# Fitting an antibody Fv to YybR

The antibody Fv studied here covers a mixed surface of YybR, a putative bacterial helix-turn-helix transcriptional regulator: the exposed face of one helix, the end of another with its adjoining loop, and neighbouring β-strands.

Target sequence: MDDNLSLFGKCPVTTAQKVISGKWAIVIFYNLYSGTKRFGELQKLIPGITQAMLTSQLRSLEGYGLINRVVYPEVPPKVEYSLTEIGNKFIPVLKSLENWGSEYISYIKSEKK

Starting design: VH: QVQLVQSGAEVKKPGSSVKVSCKASGGTLSNYFVSWVRQAPGQGLEWMGWIYPSLGITNYAQKFQGRVIITADESSNTAYMELNSLKSEDTAVYYCAKSLIEKLRGGGYNYVTAFDIWGQGTMVTVSS VL: DIVLTQTPLSLPVSLGDQASISCRSSQSSLHSNGNDFLHWYLQKPGQSPKLLIYKVSNRFSGVPDRFSGSGSGTDFTLKISRVEAEDLGVYFCSQEVRLTPLTFGAGTKLELK

Numbering is sequential along each chain and follows no antibody scheme. Binder residues are marked VH or VL.

At the start, VH CDRs 1 and 2 lay aromatic and aliphatic side chains over target Pro92, Val93 and Lys95, and VL Glu96 forms a salt bridge with that lysine. VL Phe37 rests on target Tyr33 and Ser34, while the long VH CDR3 reaches the strands.

All structures and outcomes here are computed, so each shift in binding is a prediction rather than a measurement. Every candidate is built from, and compared with, the best design so far, called the working design.

## VH Arg105→Asn

VH Arg105, in CDR3, lies against target Tyr72 and near the like charge of target Lys78. With asparagine in its place, computed binding goes down.

The candidate cannot be placed reliably on the target. The long side chain's packing may be worth more than any relief from charge repulsion.

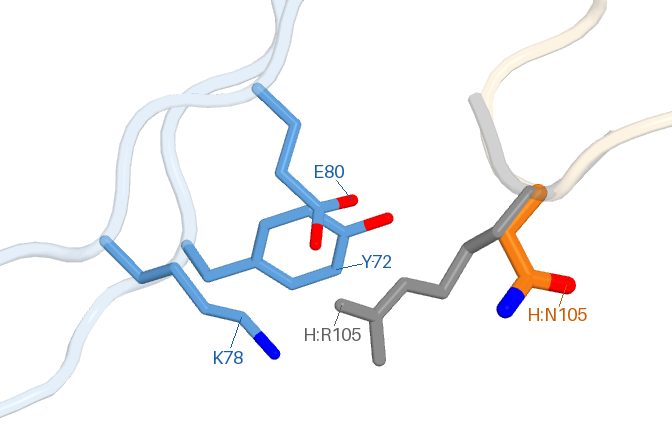
VH Arg105→Asn near target Tyr72, Lys78 and Glu80, with the old side chain gray, the new one orange and target residues blue. Here and below, any dashes link polar atoms that lie close in one sampled model; the text goes by what most predictions agree on, which may be fewer bonds.

## VH Tyr111→Asp

This change exchanges a CDR3 ring that leans on target Asn88 for a short acidic side chain. Predicted binding is improved, and the candidate becomes the working design.

VH Asp111 only grazes target Tyr33 and Asn88, and VH Tyr109 loses a backbone hydrogen bond to the latter. However, VH Asn31 now meets target Lys89, VH Leu104 meets target Gly35, and the VH Gly107 backbone bonds to target Asn68. Removing the bulky ring probably lets the loop settle more favorably.

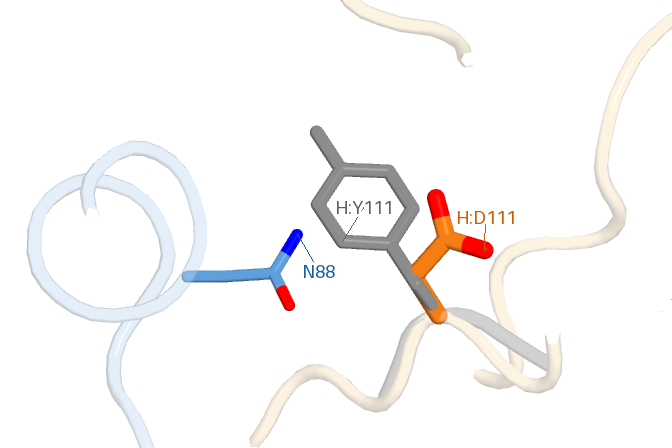
VH Tyr111→Asp beside target Asn88.

## VH Gly108→Glu

VH Gly108 brushes target Asn68, Ser82 and Leu83 on the strands. Glutamate here is predicted to destabilize the complex severely, so glycine stays.

No dependable model of the complex emerges. There may be too little room for a large side chain, or the loop may need backbone angles that glycine adopts most easily.

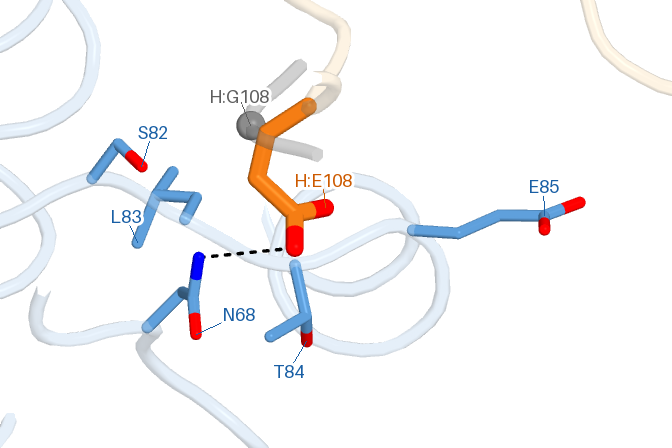
VH Gly108→Glu with target Asn68 and Ser82 through Glu85.

## VH Gly108→Gln + VL Arg98→Tyr

The same glycine becomes uncharged glutamine, while tyrosine replaces VL Arg98, a CDR3 residue in faint contact with target Tyr30 and Glu98. The candidate is far inferior by the score.

Its placement is uncertain. Both substitutions at VH 108 fit a problem of size or backbone shape more than charge, although the VL change may contribute here.

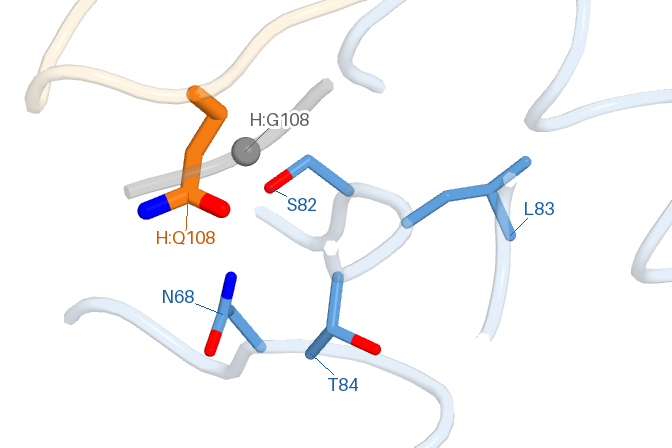
VH Gly108→Gln near target Asn68, Ser82, Leu83 and Thr84.

## VH Asn31→Arg + VH Gly107→Pro

VH Asn31, in CDR1, sits against target Lys89, and VH Gly107 hydrogen-bonds through its backbone to target Asn68. When both are replaced, computed binding goes down sharply.

The modelled arrangement is too uncertain to reveal contacts. Proline restricts the backbone and lacks an amide hydrogen, while arginine brings positive charge toward a lysine, so either could be responsible.

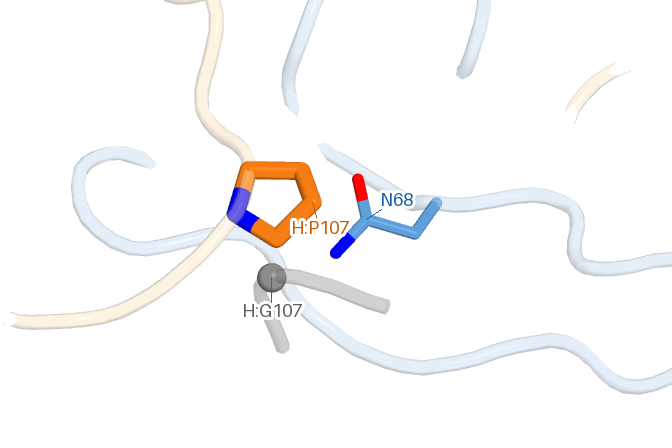
VH Gly107→Pro next to target Asn68.

## VH Thr113→Ser

Serine removes a methyl group from VH Thr113, which scarcely reaches target Lys95. Predicted binding is essentially unchanged, and the working design keeps threonine.

Serine makes the same marginal contact, and VH Trp50 gains packing with target Pro92. The methyl group appears to matter little.

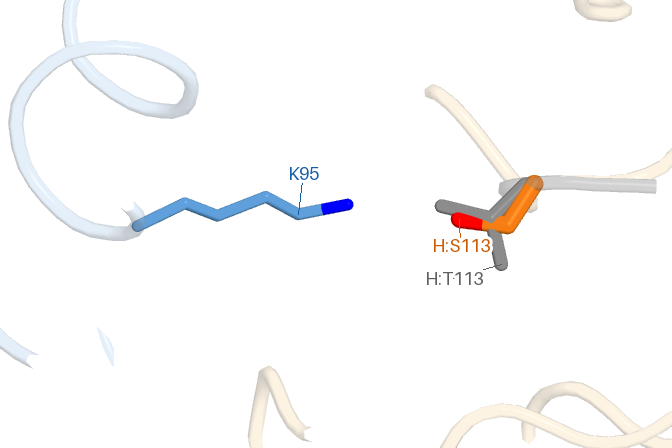
VH Thr113→Ser beside target Lys95.

## VH Ile57→Val + VL Phe37→Leu

Two hydrophobic side chains shrink: VH Ile57, which covers target Pro92 and Val93, and VL Phe37, which covers target Tyr33 and Ser34. The candidate is about level by the score and is not adopted.

VH Val57 only skims target Pro92 and Ser96, whereas VL Leu37 keeps both of the ring's partners. Together, these sites seem to tolerate modest trimming.

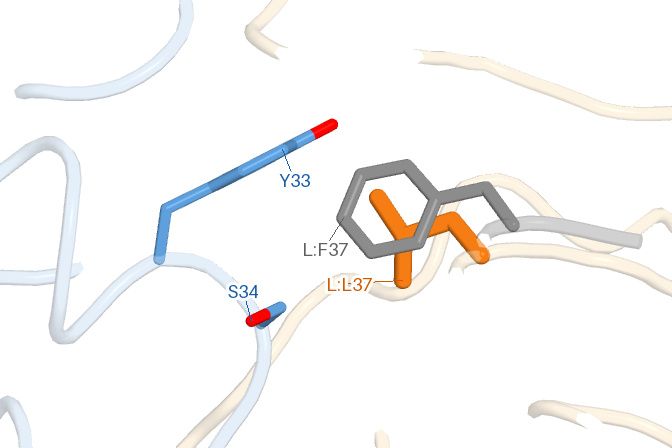
VL Phe37→Leu against target Tyr33 and Ser34.

## VH Leu104→Gln

VH Leu104 rests on Gly35 in the target loop, with no polar group on its side chain. Glutamine is predicted to stabilize the complex and is carried forward.

It retains the packing and hydrogen-bonds to both the backbone and side chain of target Thr36. VH Asn110 also shifts, trading its contacts with target Ser34 for bonds to the backbone of target Leu32 and Tyr33. An amide likely suits this loop because it satisfies polar groups that leucine cannot.

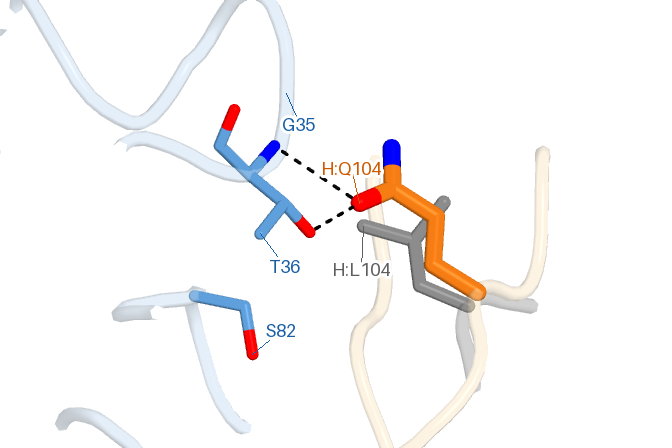
VH Leu104→Gln with target Gly35, Thr36 and Ser82.

## VH Tyr109→Asn + VL Asn35→Ile

VH Tyr109 lies across target Glu85 and Asn88 and shares a backbone hydrogen bond with target Leu83. VL Asn35 lightly touches target Ser34. With both changes, predicted binding is greatly reduced.

VH Asn109 keeps the backbone bond but loses the packing, and VL Ile35 remains peripheral. Bonds from VH Gly107 to target Asn68 and from VH Asn110 to target Leu32 disappear, as does the contact of VL Leu99 with target Leu94. Loss of the ring is the likelier cause, though neither change is tested alone.

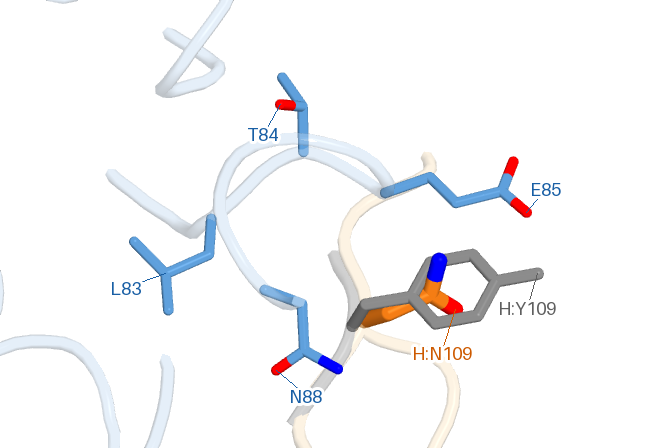
VH Tyr109→Asn near target Leu83, Thr84, Glu85 and Asn88.

## VH Asn110→Gln + VH Thr113→Ser

This candidate lengthens VH Asn110, which bonds to the backbone of target Leu32 and Tyr33, and trims VH Thr113 near target Lys95. Computed binding holds roughly steady, and neither change is kept.

VH Gln110 bonds one residue along, to the backbone of target Tyr33 and Ser34. VH Ser113 bonds to target Tyr33 and VH Phe33 reaches target Ile91, but VL Lys55 loses its bond to the target Ser34 backbone. The gains and losses plausibly cancel.

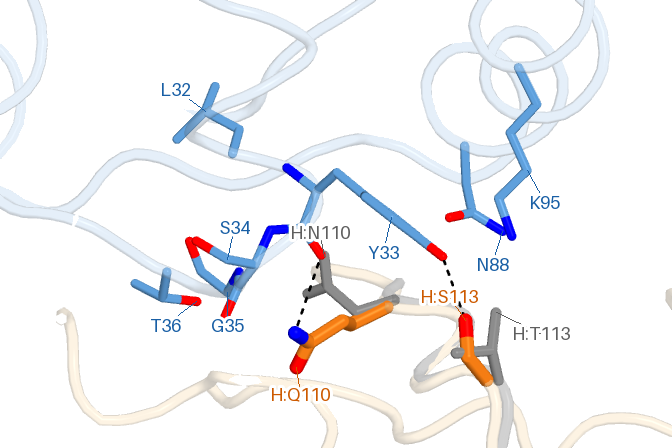
VH Asn110→Gln + VH Thr113→Ser with target Leu32 through Thr36, Asn88 and Lys95.

## VH Gln104→Arg

Arginine replaces the glutamine that contacts target Gly35 and bonds to target Thr36. By the score, the result is inferior, so glutamine remains.

VH Arg104 hardly touches target Thr36, and VH Asn110 loses its bond to target Leu32. Since glutamine outperforms both leucine and arginine, the site seems to favor a group of moderate reach that can both donate and accept hydrogen bonds.

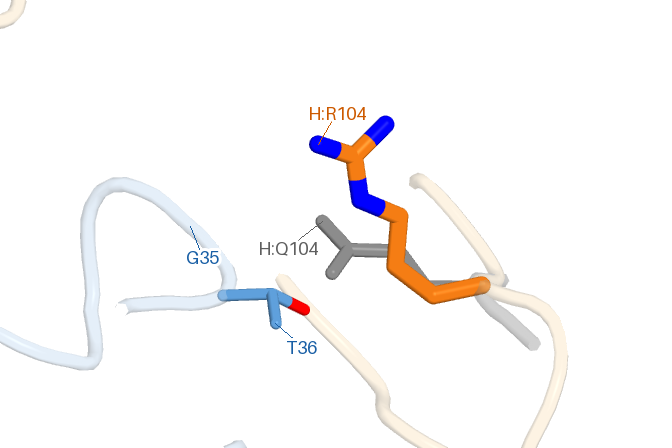
VH Gln104→Arg beside target Gly35 and Thr36.

## VH Asn110→Gln

The amide that holds the backbone of target Leu32 and Tyr33 is now lengthened on its own. This leaves predicted binding about the same, and asparagine is retained.

The bonds again move to target Tyr33 and Ser34, and VL Lys55 again loses its bond to that serine. Glutamine alone thus produces this rearrangement, apparently an even trade.

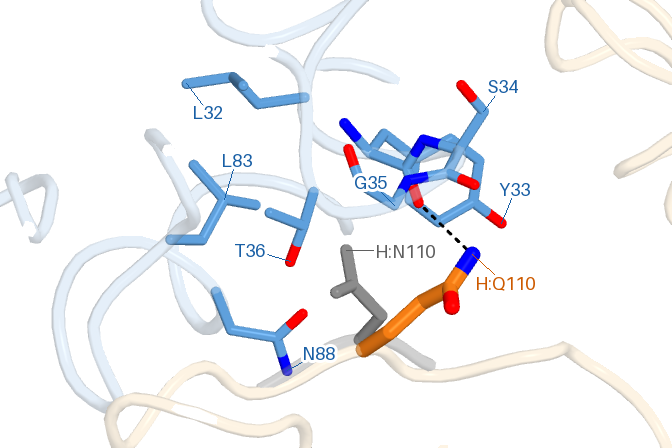
VH Asn110→Gln with target Leu32 through Thr36, Leu83 and Asn88.

## VH Phe33→Arg + VH Asn110→Phe

VH Phe33, in CDR1, presses on target Pro92 and Lys95, while VH Asn110 bonds to the target backbone at the helix end. Making the first charged and the second aromatic is predicted to destabilize the complex greatly.

No trustworthy binding geometry results. Arginine may disrupt nonpolar packing, and a phenyl ring cannot replace an amide's hydrogen bonds, but their separate costs are unknown.

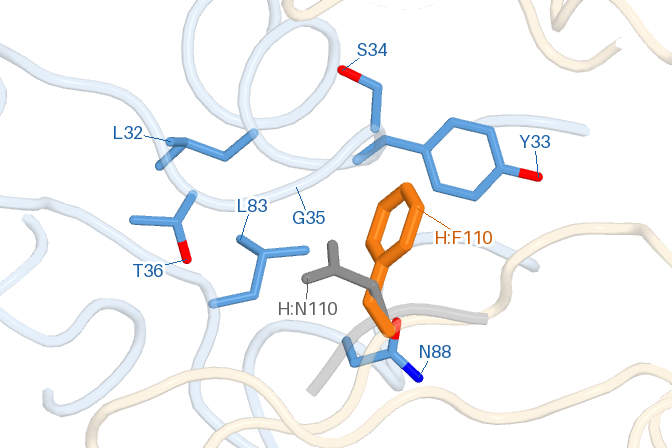
VH Asn110→Phe, laid onto the working design's pose, near target Leu32 through Thr36, Leu83 and Asn88.

## VH Lys103→Arg + VL Pro101→Asp

VH Lys103 and VL Pro101 sit in the two CDR3 loops, neither in sustained contact with the target. With arginine and aspartate, computed binding goes up, and both changes enter the working design.

The new residues also lack steady target contacts, so the contacts do not explain the gain, and neither change can be credited alone.

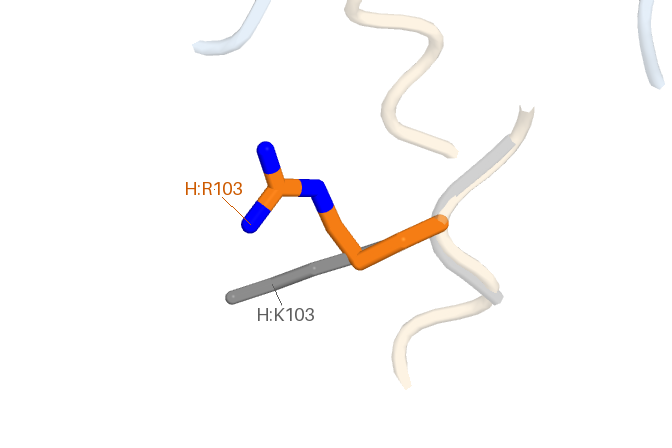
VH Lys103→Arg, with no target residue close enough to be drawn.

## The resulting design

The best design overall carries VH Lys103→Arg + VH Leu104→Gln + VH Tyr111→Asp + VL Pro101→Asp. Its predicted binding is greatly improved over the start, and its interface is modelled with moderate confidence.

Final design: VH: QVQLVQSGAEVKKPGSSVKVSCKASGGTLSNYFVSWVRQAPGQGLEWMGWIYPSLGITNYAQKFQGRVIITADESSNTAYMELNSLKSEDTAVYYCAKSLIERQRGGGYNDVTAFDIWGQGTMVTVSS VL: DIVLTQTPLSLPVSLGDQASISCRSSQSSLHSNGNDFLHWYLQKPGQSPKLLIYKVSNRFSGVPDRFSGSGSGTDFTLKISRVEAEDLGVYFCSQEVRLTDLTFGAGTKLELK

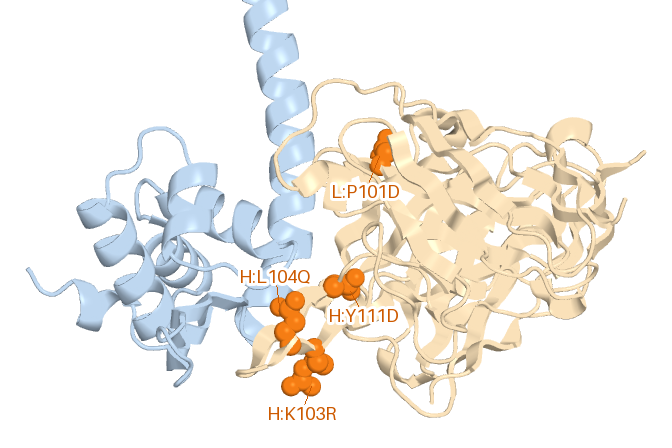
The whole final complex, with the target pale blue, the binder pale orange and side chains that differ from the start as orange spheres.

## What YybR asks of a binder

On the helix around target Pro92 and Lys95, the models retain hydrophobic cover from VH Phe33, Trp50, Tyr52, Leu55 and Ile57, plus a salt bridge from VL Glu96, though none of these is tested singly. Somewhat smaller hydrophobic residues are tolerated together at VH 57 and VL 37.

Along target Leu32 to Thr36, the predictions favor amides: glutamine at VH 104, and asparagine or glutamine at VH 110. Toward the strands and target Asn88, they favor arginine at VH 105, glycine at VH 108 and aspartate over tyrosine at VH 111. Paired changes suggest, less firmly, keeping VH Gly107 and VH Tyr109 and adopting VH Arg103 with VL Asp101.

The predictions argue against large side chains in the glycine-rich stretch of VH CDR3, leucine or arginine at VH 104, and combinations that strip away the rings at VH 33 or VH 109.